The target is the Eubacteriales ribosomal protein S18 acetylase RimI: MDKEQMIIRRAMQNDARQIAEIIVEDWKNAYRGIIDDDFLDSMSVEERYQRELQRYQIYKVAAVNEKIMGLTWNEIDDNDDSDCEIIALYVKYEERKSGIGRGLFLDSVEEFKSQGKKRMIIWCLKENYEARKFYEKMGGLEYKYGTHKWGDRDYDMVSYIYNLNEL

Our starting design is an 89-residue minibinder: MNELVRPALVEILAARGYAVVRNNFKVRPAPGGRRSARLSVLAYEEGGWPDPDYYAVEVESDDPDISPAEFAARVLAKLRARLAEEDAQ

In silico complex, binder last:
């Protein structure tokens, strides 16, 4: 009896369409009431797929066989306040609350720790309360604030800081 | 050190329709008495996708007396070259 198992691995070119689908669907569903509806409705999976064909290498994916369930984009950068960042973490919208987000987060933390990193930062929209709840649950401390101009509106941003040795 | 790159960085990215979210410019020692400088920038395309793009470039110099301003010029030149390569694709 074969046992299906989620693995976390570097994205491959063949993942690019599912990555685009996850990102577009996440924005259209999770960001209703936060980001302008006309902008969300204008998002095209095909247009995003063309973008991801050029940049898929930045991601790690959580995969069950050939099905992509979520993804992360991690970067190392020696700033004054942090030396690594999860720039993006997306979970397939219908798979939220299934532990995939926690799995991706912990994989990113383990990778950063193996590279000798100590302080991780994550940014999100201030009004994305679900993401904020998740980052706080994972042990993040609310840190810096900013704004993100997007379309014709400014959106408030908040960051969370993690001391990786305390996780 | 960020002030050495920020005005030009904003100008470079604005010409391409991008707004800078944040940047980091650091100079540090490198092996053999050399020095290196790294510039990273997180930016997003105005009116485009809501998530950012990230760029990082690094240069080294054998000149132990190279100024931060010259390093800033070099990282900015390397970023321009990187962006030009993307446009050619």
């Amino acid at each position: 009896m074969d046992k299906e198992q989620m693995i976390i691995r570097r994205a491959m070119q063949n993942d690019a369409r599912q990555i685009a689908e996850i990102i577009v669907e996440d924005w259209k569903n999770a960001y209703r009431g936060i980001i302008d509806d006309d902008f969300l409705d204008s998002m095209s999976v095909e247009e995003r797929y063309q973008r991801e064909l050029q940049r898929y290498q930045i991601y790690k994916v959580a995969a069950v066989n050939e099905k992509i369930m979520g993804l992360t984009w991690n970067e190392i950068d020696d700033n004054d306040d942090s030396d690594c960042e999860i720039i993006a973490l997306y979970v397939k919208y219908e798979e939220r609350k299934s532990g995939i987000g926690r799995g991706l987060f912990l994989d990113s933390v383990e990778e950063f720790k193996s590279q000798g990193k100590k302080r991780m930062i994550i940014w999100c929209l201030k009004e994305n309360y679900e993401a904020r709840k998740f980052y706080e649950k994972m042990g993040g401390l609310e840190y810096k604030y900013g704004t993100h101009k997007w379309g014709d509106r400014d959106y408030d941003m908040v960051s969370y800081i993690y001391n990786l040795n305390e996780l | 050190m960020n002030e050495l790159v920020r005005p030009a960085l904003v100008e470079i990215l604005a010409a391409r329709g991008y707004a800078v979210v944040r940047n980091n410019f650091k100079v540090r020692p490198a092996p053999g008495g050399r020095r290196s400088a790294r510039l990273s920038v997180l930016a997003y395309e105005e009116g485009g996708w809501p998530d950012p793009d990230y760029y990082a470039v690094e240069v080294e110099s054998d000149d132990p007396d190279i100024s931060p301003a010259e390093f800033a010029a070099r990282v900015l030149a390397k970023l321009r070259a990187r962006l030009a390569e993307e446009d050619a694709q």

The site on RimI offers a hydrophobic patch around Trp27, Phe39, Met43 and Trp150, a basic cluster of Arg48, Arg51 and Arg55, and an acidic stretch including Glu75, Asp77 and Asp78. Every structure and outcome here is computed, not measured. Each round mutates the baseline, our best binder so far; mutated residues are always the binder's, and their contact partners the target's.

## Round 1

We begin with N24D+K26N+D53K+Y54R. Binder Asn24 and Lys26 bond to the acidic stretch, Asp53 pairs with Arg51 and Arg55, and Tyr54 lies against Trp73, Glu75 and Ile87. Predicted affinity falls sharply. No reliable pose emerges, plausibly because positions 24 and 53 now face like charges.

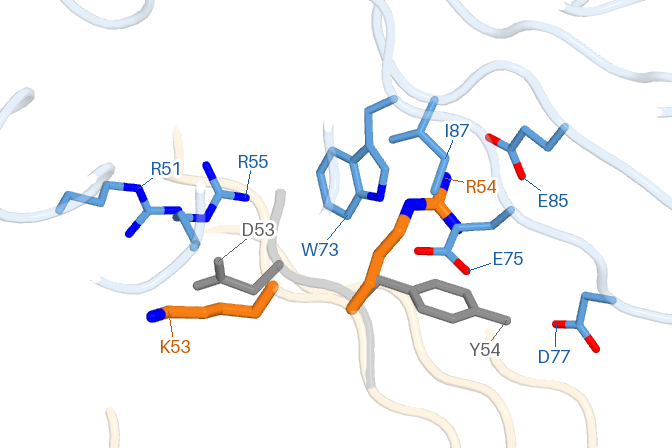
Y54R and D53K overlaid on the earlier pose near target Arg51, Arg55 and Trp73, with old side chains gray, new ones orange and target residues blue. Dashes in these pictures mark polar contacts in a single prediction; the text counts only contacts that most of the models share.

## Round 2

Next is R22H+G48E+P50I+P52Y. Binder Arg22 pairs with Glu85, Pro50 sits in the hydrophobic patch, and the Gly48 and Pro52 backbones bond to Trp150 and Arg55 respectively. This ranks far lower. Its placement is uncertain; replacing a glycine and two prolines may distort the loop.

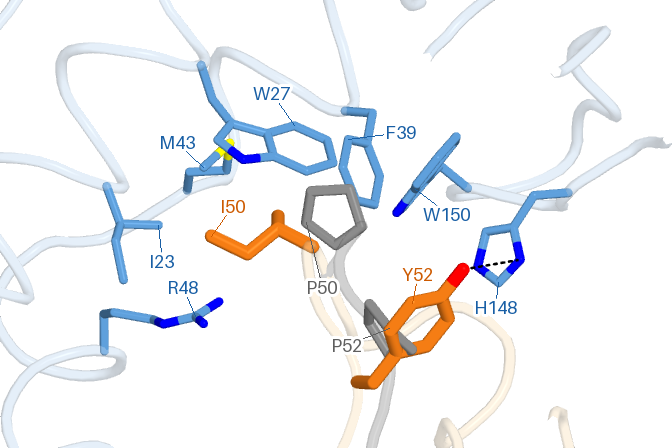
P50I and P52Y near target Trp27, Phe39 and Trp150.

## Round 3

Y44A+P50I changes that same Pro50, plus a strand tyrosine lying along target His148, Lys149 and Trp150. The pair is expected to hurt. Ala44 only grazes His148, while Ile50 trades Phe39 and Met43 for Ile35, so poorer packing at either position could be responsible.

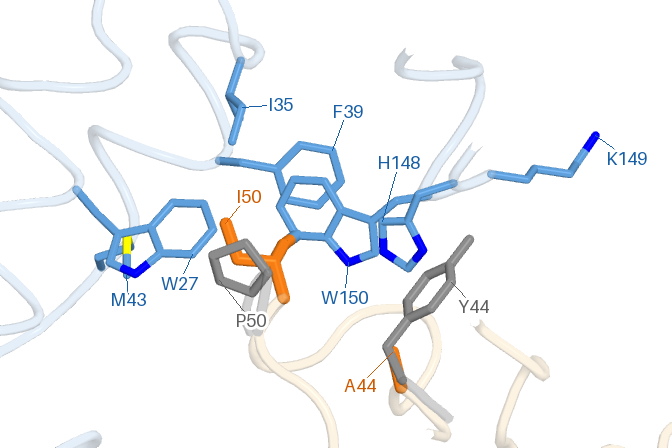
P50I and Y44A with target Trp27, Ile35 and His148.

## Round 4

V21Y replaces a first-strand valine with no lasting target contact. Predicted affinity rises, giving us a new baseline. Tyr21 rests against target Glu85 and hydrogen-bonds to it, probably thanks to its longer reach. The pose shifts too: binder Arg22 gains a salt bridge to Asp77, while Asn24 and Lys26 lose hydrogen bonds.

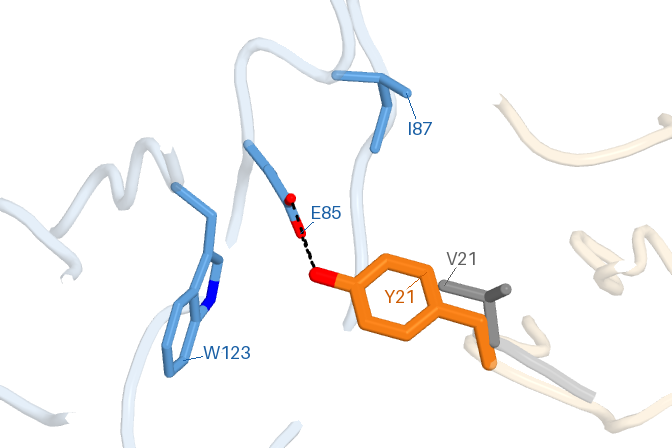
V21Y near target Glu85, Ile87 and Trp123, with the old binder overlaid on the new pose.

## Round 5

E46L alters a loop glutamate that has no regular partner. The variant ranks lower. Leucine finds no partner either, and the mixed contact changes elsewhere offer no clear explanation.

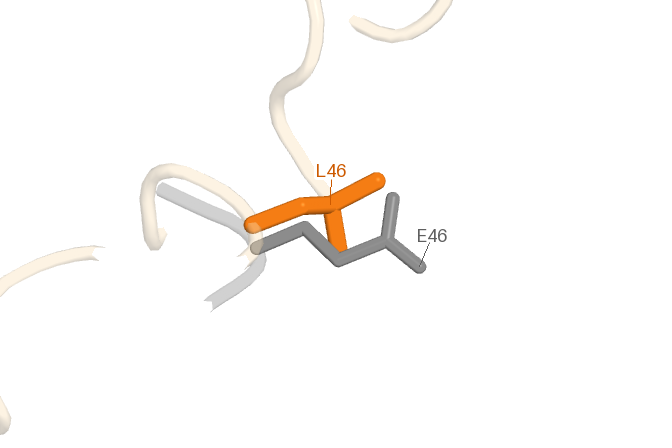
E46L, with no target residue close enough to draw.

## Round 6

Now consider N24I+W49Q+P50Y+Y54I. Binder Asn24 skims the acidic stretch, Trp49 and Pro50 cover the hydrophobic patch, and Tyr54 meets Ile58, Trp73 and Glu75. The calculation strongly disfavors this set. Ile24 contacts Ile76 and Asp77, but Gln49 makes only a backbone hydrogen bond, Tyr50 loses both target tryptophans, and Ile54 keeps just Trp73. Lost packing is the likely cost.

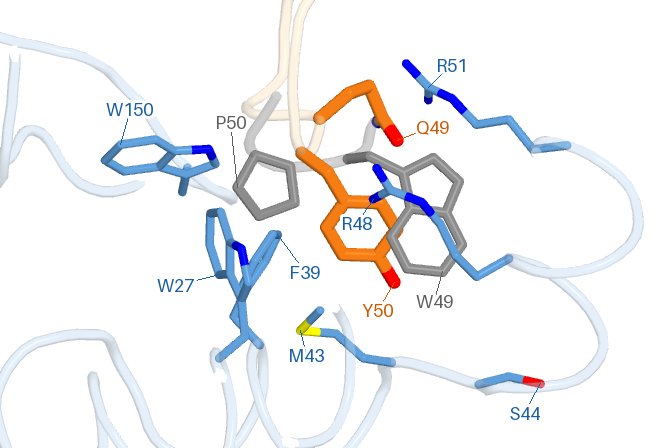
P50Y and W49Q among target Trp27, Met43 and Trp150.

## Round 7

G47Y+Y54W changes a loop glycine without steady contacts and the tyrosine beside target Ile58, Trp73 and Glu75. The pair is expected to help, and both are carried forward. In a shifted pose, Trp54 spans Trp73, Glu75, Asp77 and Ile87, while Tyr47 has no stable partner. Binder Tyr21 moves from Glu85 to His148, and Asn24 regains hydrogen bonds. The broader ring at 54 may contribute, though neither mutation is tested alone.

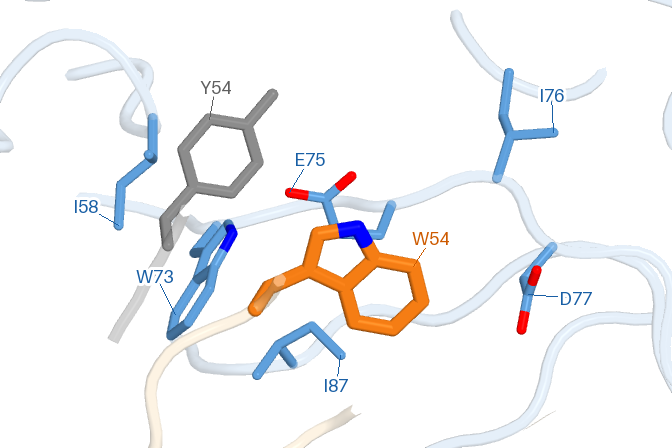
Y54W against target Trp73, Glu75, Asp77 and Ile87.

## Round 8

In P31E+P50L+D51L+W54S, binder Pro31 has no steady partner, Pro50 occupies the hydrophobic patch, Asp51 pairs with Arg48 and Arg55, and Trp54 has the contacts just described. Predicted affinity drops steeply. The pose moves and Leu50 packs widely, but Leu51 cannot form salt bridges and Ser54 reaches only Trp73. Those losses probably outweigh any added hydrophobic contact.

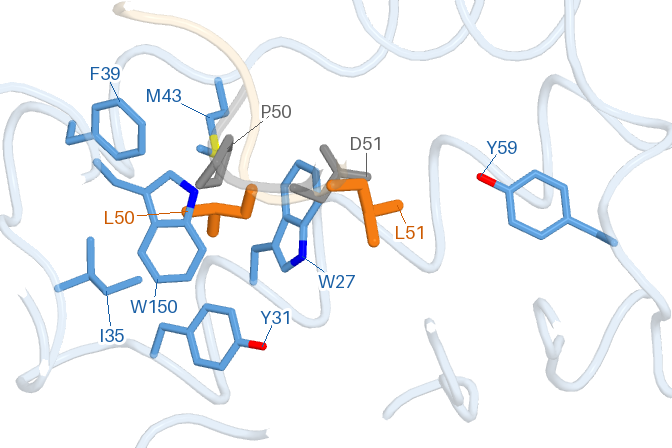
P50L and D51L near target Trp27, Tyr31 and Phe39.

## Round 9

R28K+D53Q involves salt bridges from binder Arg28 to Asp78 and from Asp53 to Arg51 and Arg55. The result ranks lower. Lys28 holds no steady contact and Gln53 only hydrogen-bonds to Arg55, suggesting that charge pairing matters at one or both positions.

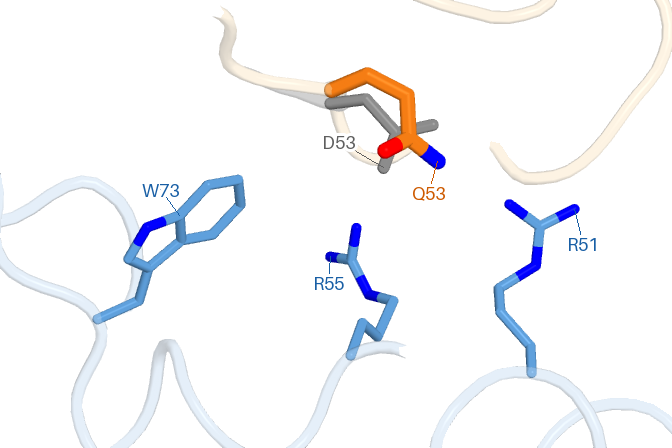
D53Q beside target Arg51, Arg55 and Trp73.

## Round 10

We come to A14E+R38H+E46L+R82E. The binder's helical Ala14 and Arg82 lack partners, Arg38 bonds to Ile76 and Asp77, and Glu46 now shares a backbone hydrogen bond with Gly151. The calculation favors this set, which becomes the baseline.

His38 hydrogen-bonds to Asp77, Leu46 adds packing against Lys149 and Trp150, and neither new glutamate engages the target. Recall that E46L alone ranks lower in round 5. The loop may now sit close enough to use a leucine, although the other mutations could also explain the gain.

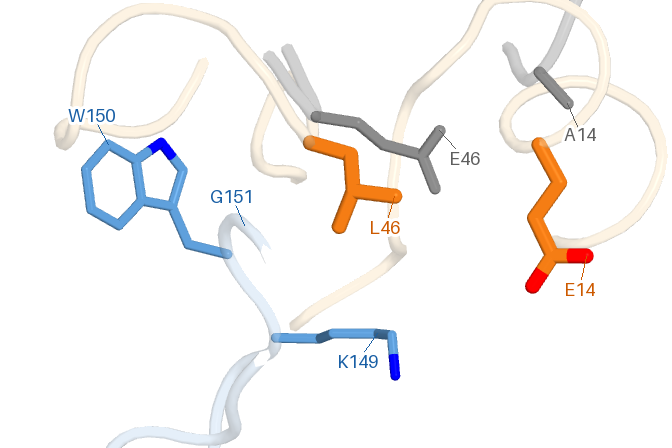
E46L and A14E, with target Lys149, Trp150 and Gly151.

## Round 11

Take Y21V+L46V+W54Y+Y55R. Binder Tyr21 now touches Thr147, His148 and Met157, Leu46 meets Lys149 and Trp150, Trp54 covers Trp73, Glu75 and Asp77, and Tyr55 has no steady partner. The design ranks much lower. Tyr54 keeps those neighbors and Arg55 stays unengaged, but both valines lose their predecessors' packing, perhaps because they are too short.

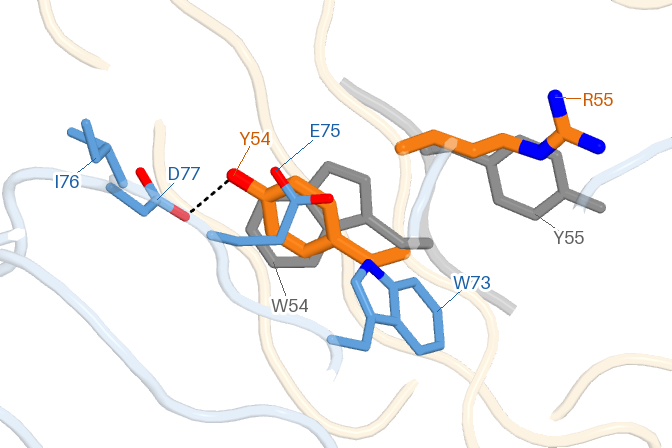
W54Y and Y55R near target Trp73, Glu75 and Asp77.

## Round 12

G48A+W49L changes a glycine whose backbone bonds to target Trp150 and a tryptophan spanning Trp27, Met43, Glu47, Arg48 and Arg51. This is expected to hurt badly. Ala48 loses the bond and Leu49 retains only the arginines. The loop may need glycine's flexibility, the large ring, or both.

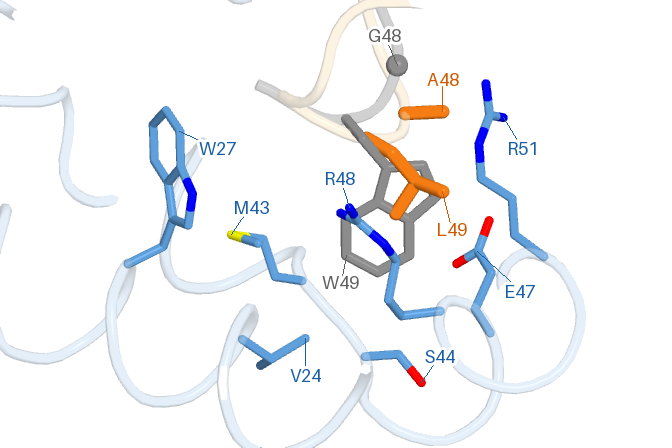
W49L and G48A among target Trp27, Met43, Arg48 and Arg51.

## Round 13

A19Q lengthens a side chain resting against target Lys149. Predicted affinity falls a long way. Gln19 keeps that contact and adds a hydrogen bond to the Lys149 backbone, yet binder Tyr21 loses Thr147, and Tyr44 and Trp49 lose contacts with Trp150. The extra bulk may unseat its neighbors.

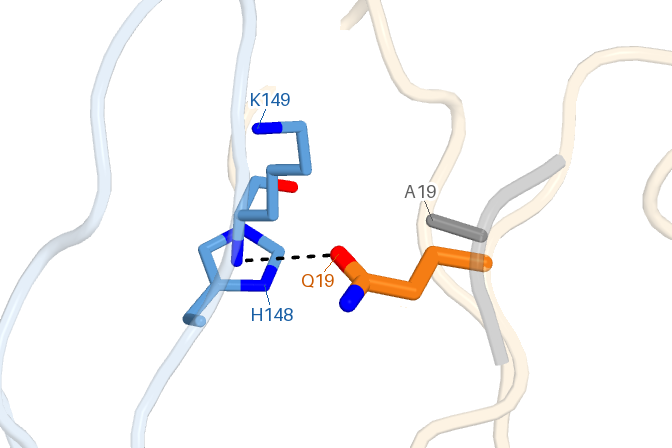
A19Q beside target His148 and Lys149.

## Round 14

With Y44W+D51R, we change the tyrosine against target His148 and Trp150 and the aspartate paired with Arg48 and Arg55. The combination is heavily disfavored by the calculation. Trp44 keeps its partners and adds Trp27, but binder Arg51 lies near the target's Arg51 and Arg55, making repulsion a likely cause.

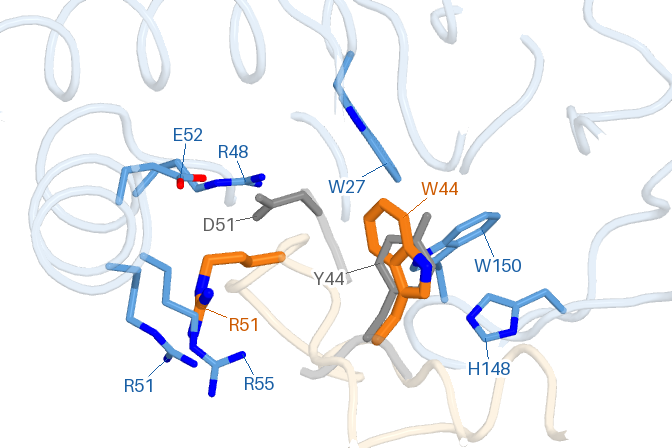
D51R and Y44W near target Arg51, Arg55 and Trp150, with the old binder overlaid on the new pose.

## Round 15

P50V replaces the proline nestled against target Trp27, Phe39 and Trp150. It ranks far below the baseline, and no dependable pose is found. Since valine is also small and hydrophobic, proline's constraint on the backbone probably matters.

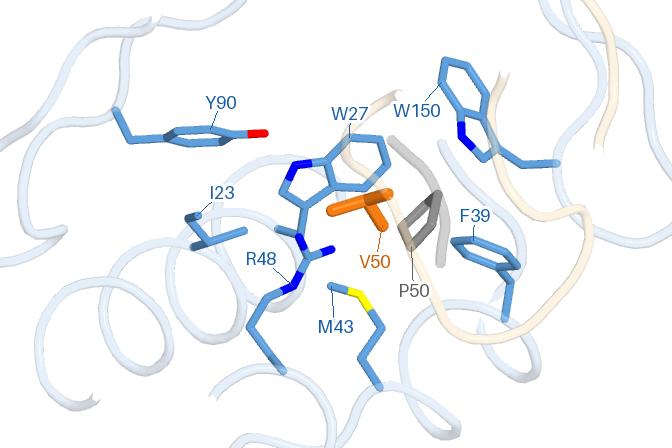
P50V among target Trp27, Phe39 and Trp150.

## Round 16

L46K+W49K exchanges the leucine against target Lys149 and Trp150 and the tryptophan between the hydrophobic patch and basic cluster. Predicted affinity plunges. The complex cannot be modelled reliably; the lysines plausibly sacrifice packing while bringing positive charge to a basic surface.

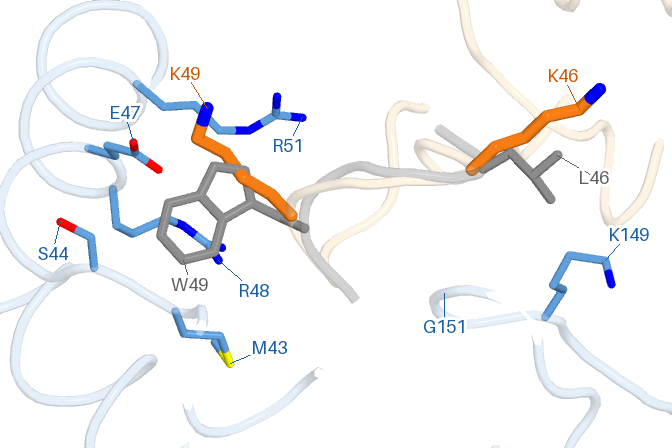
W49K and L46K near target Arg48, Arg51 and Lys149.

## Round 17

In R28P+S40E+P52K+D53G, binder Arg28 and Pro52 make only glancing contacts, Ser40 hydrogen-bonds to Asp77, and Asp53 pairs with Arg51 and Arg55. The set is expected to hurt greatly. With no trustworthy pose, we can only suspect disrupted strands, lost salt bridges or charge repulsion.

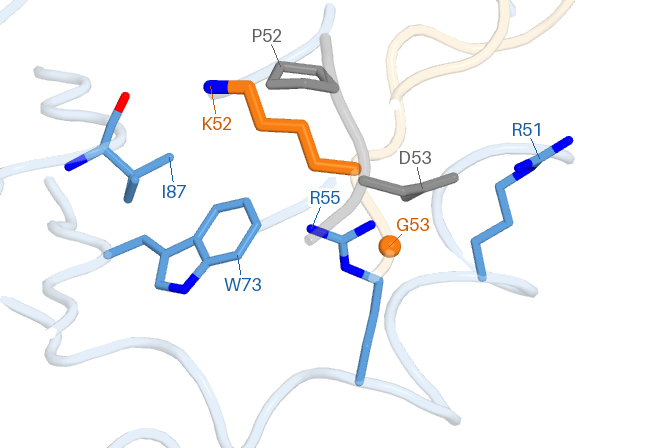
P52K and D53G near target Arg51, Arg55 and Trp73.

## Round 18

K26L+Y44R changes the lysine paired with target Asp78 and the tyrosine against His148 and Trp150. This ranks far lower. Leu26 merely brushes Asp78, Arg44 keeps only Trp150, and binder Tyr21 loses Thr147 and Met157. The missing salt bridge and ring may both contribute.

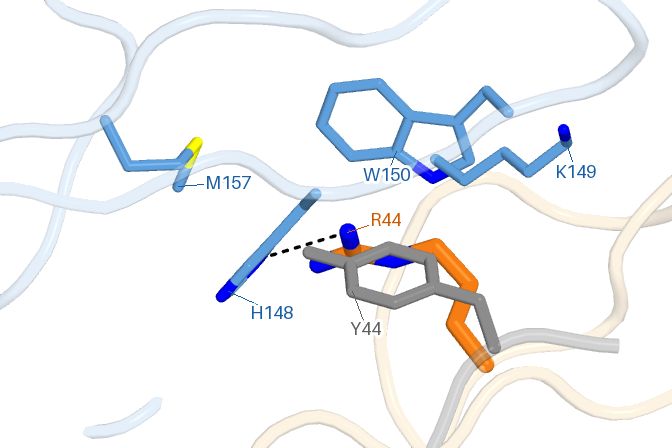
Y44R beside target His148, Lys149, Trp150 and Met157.

## What the target wants

The best design is the one from round 10, which ranks far above the start and carries A14E+V21Y+R38H+E46L+G47Y+Y54W+R82E: MNELVRPALVEILEARGYAVYRNNFKVRPAPGGRRSAHLSVLAYELYGWPDPDWYAVEVESDDPDISPAEFAARVLAKLRAELAEEDAQ

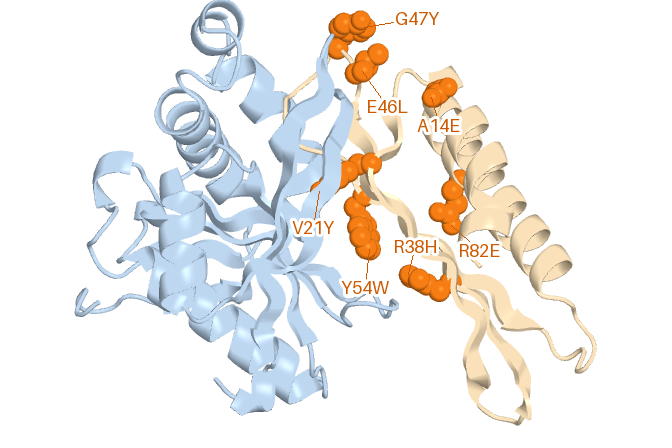
The final complex, with the target pale blue, the binder pale orange and side chains that differ from the start as orange spheres.

The predictions favor a binder loop that presents Gly48, a broad Trp49 and a rigid Pro50 to the hydrophobic patch, with the evidence most direct for the proline. They also favor matched polar chemistry: binder Asp51 and Asp53 face the target's arginines, Arg22 and Lys26 pair with Glu85 and Asp78, and Asn24, His38 and Ser40 hydrogen-bond to Asp77.

Around that core, the preferred binder has aromatic rings at 21, 44 and 54 and a small residue at 19. Its Leu46 rests on target Lys149 and Trp150, and its Tyr47 now reaches Gly151 and Asp152, though neither shows a benefit in isolation.

The calculations argue against placing positive charge by the basic cluster, shrinking the interface aromatics or replacing Pro50. They also warn that a new hydrogen bond, like that of Gln19, can come with a larger loss nearby.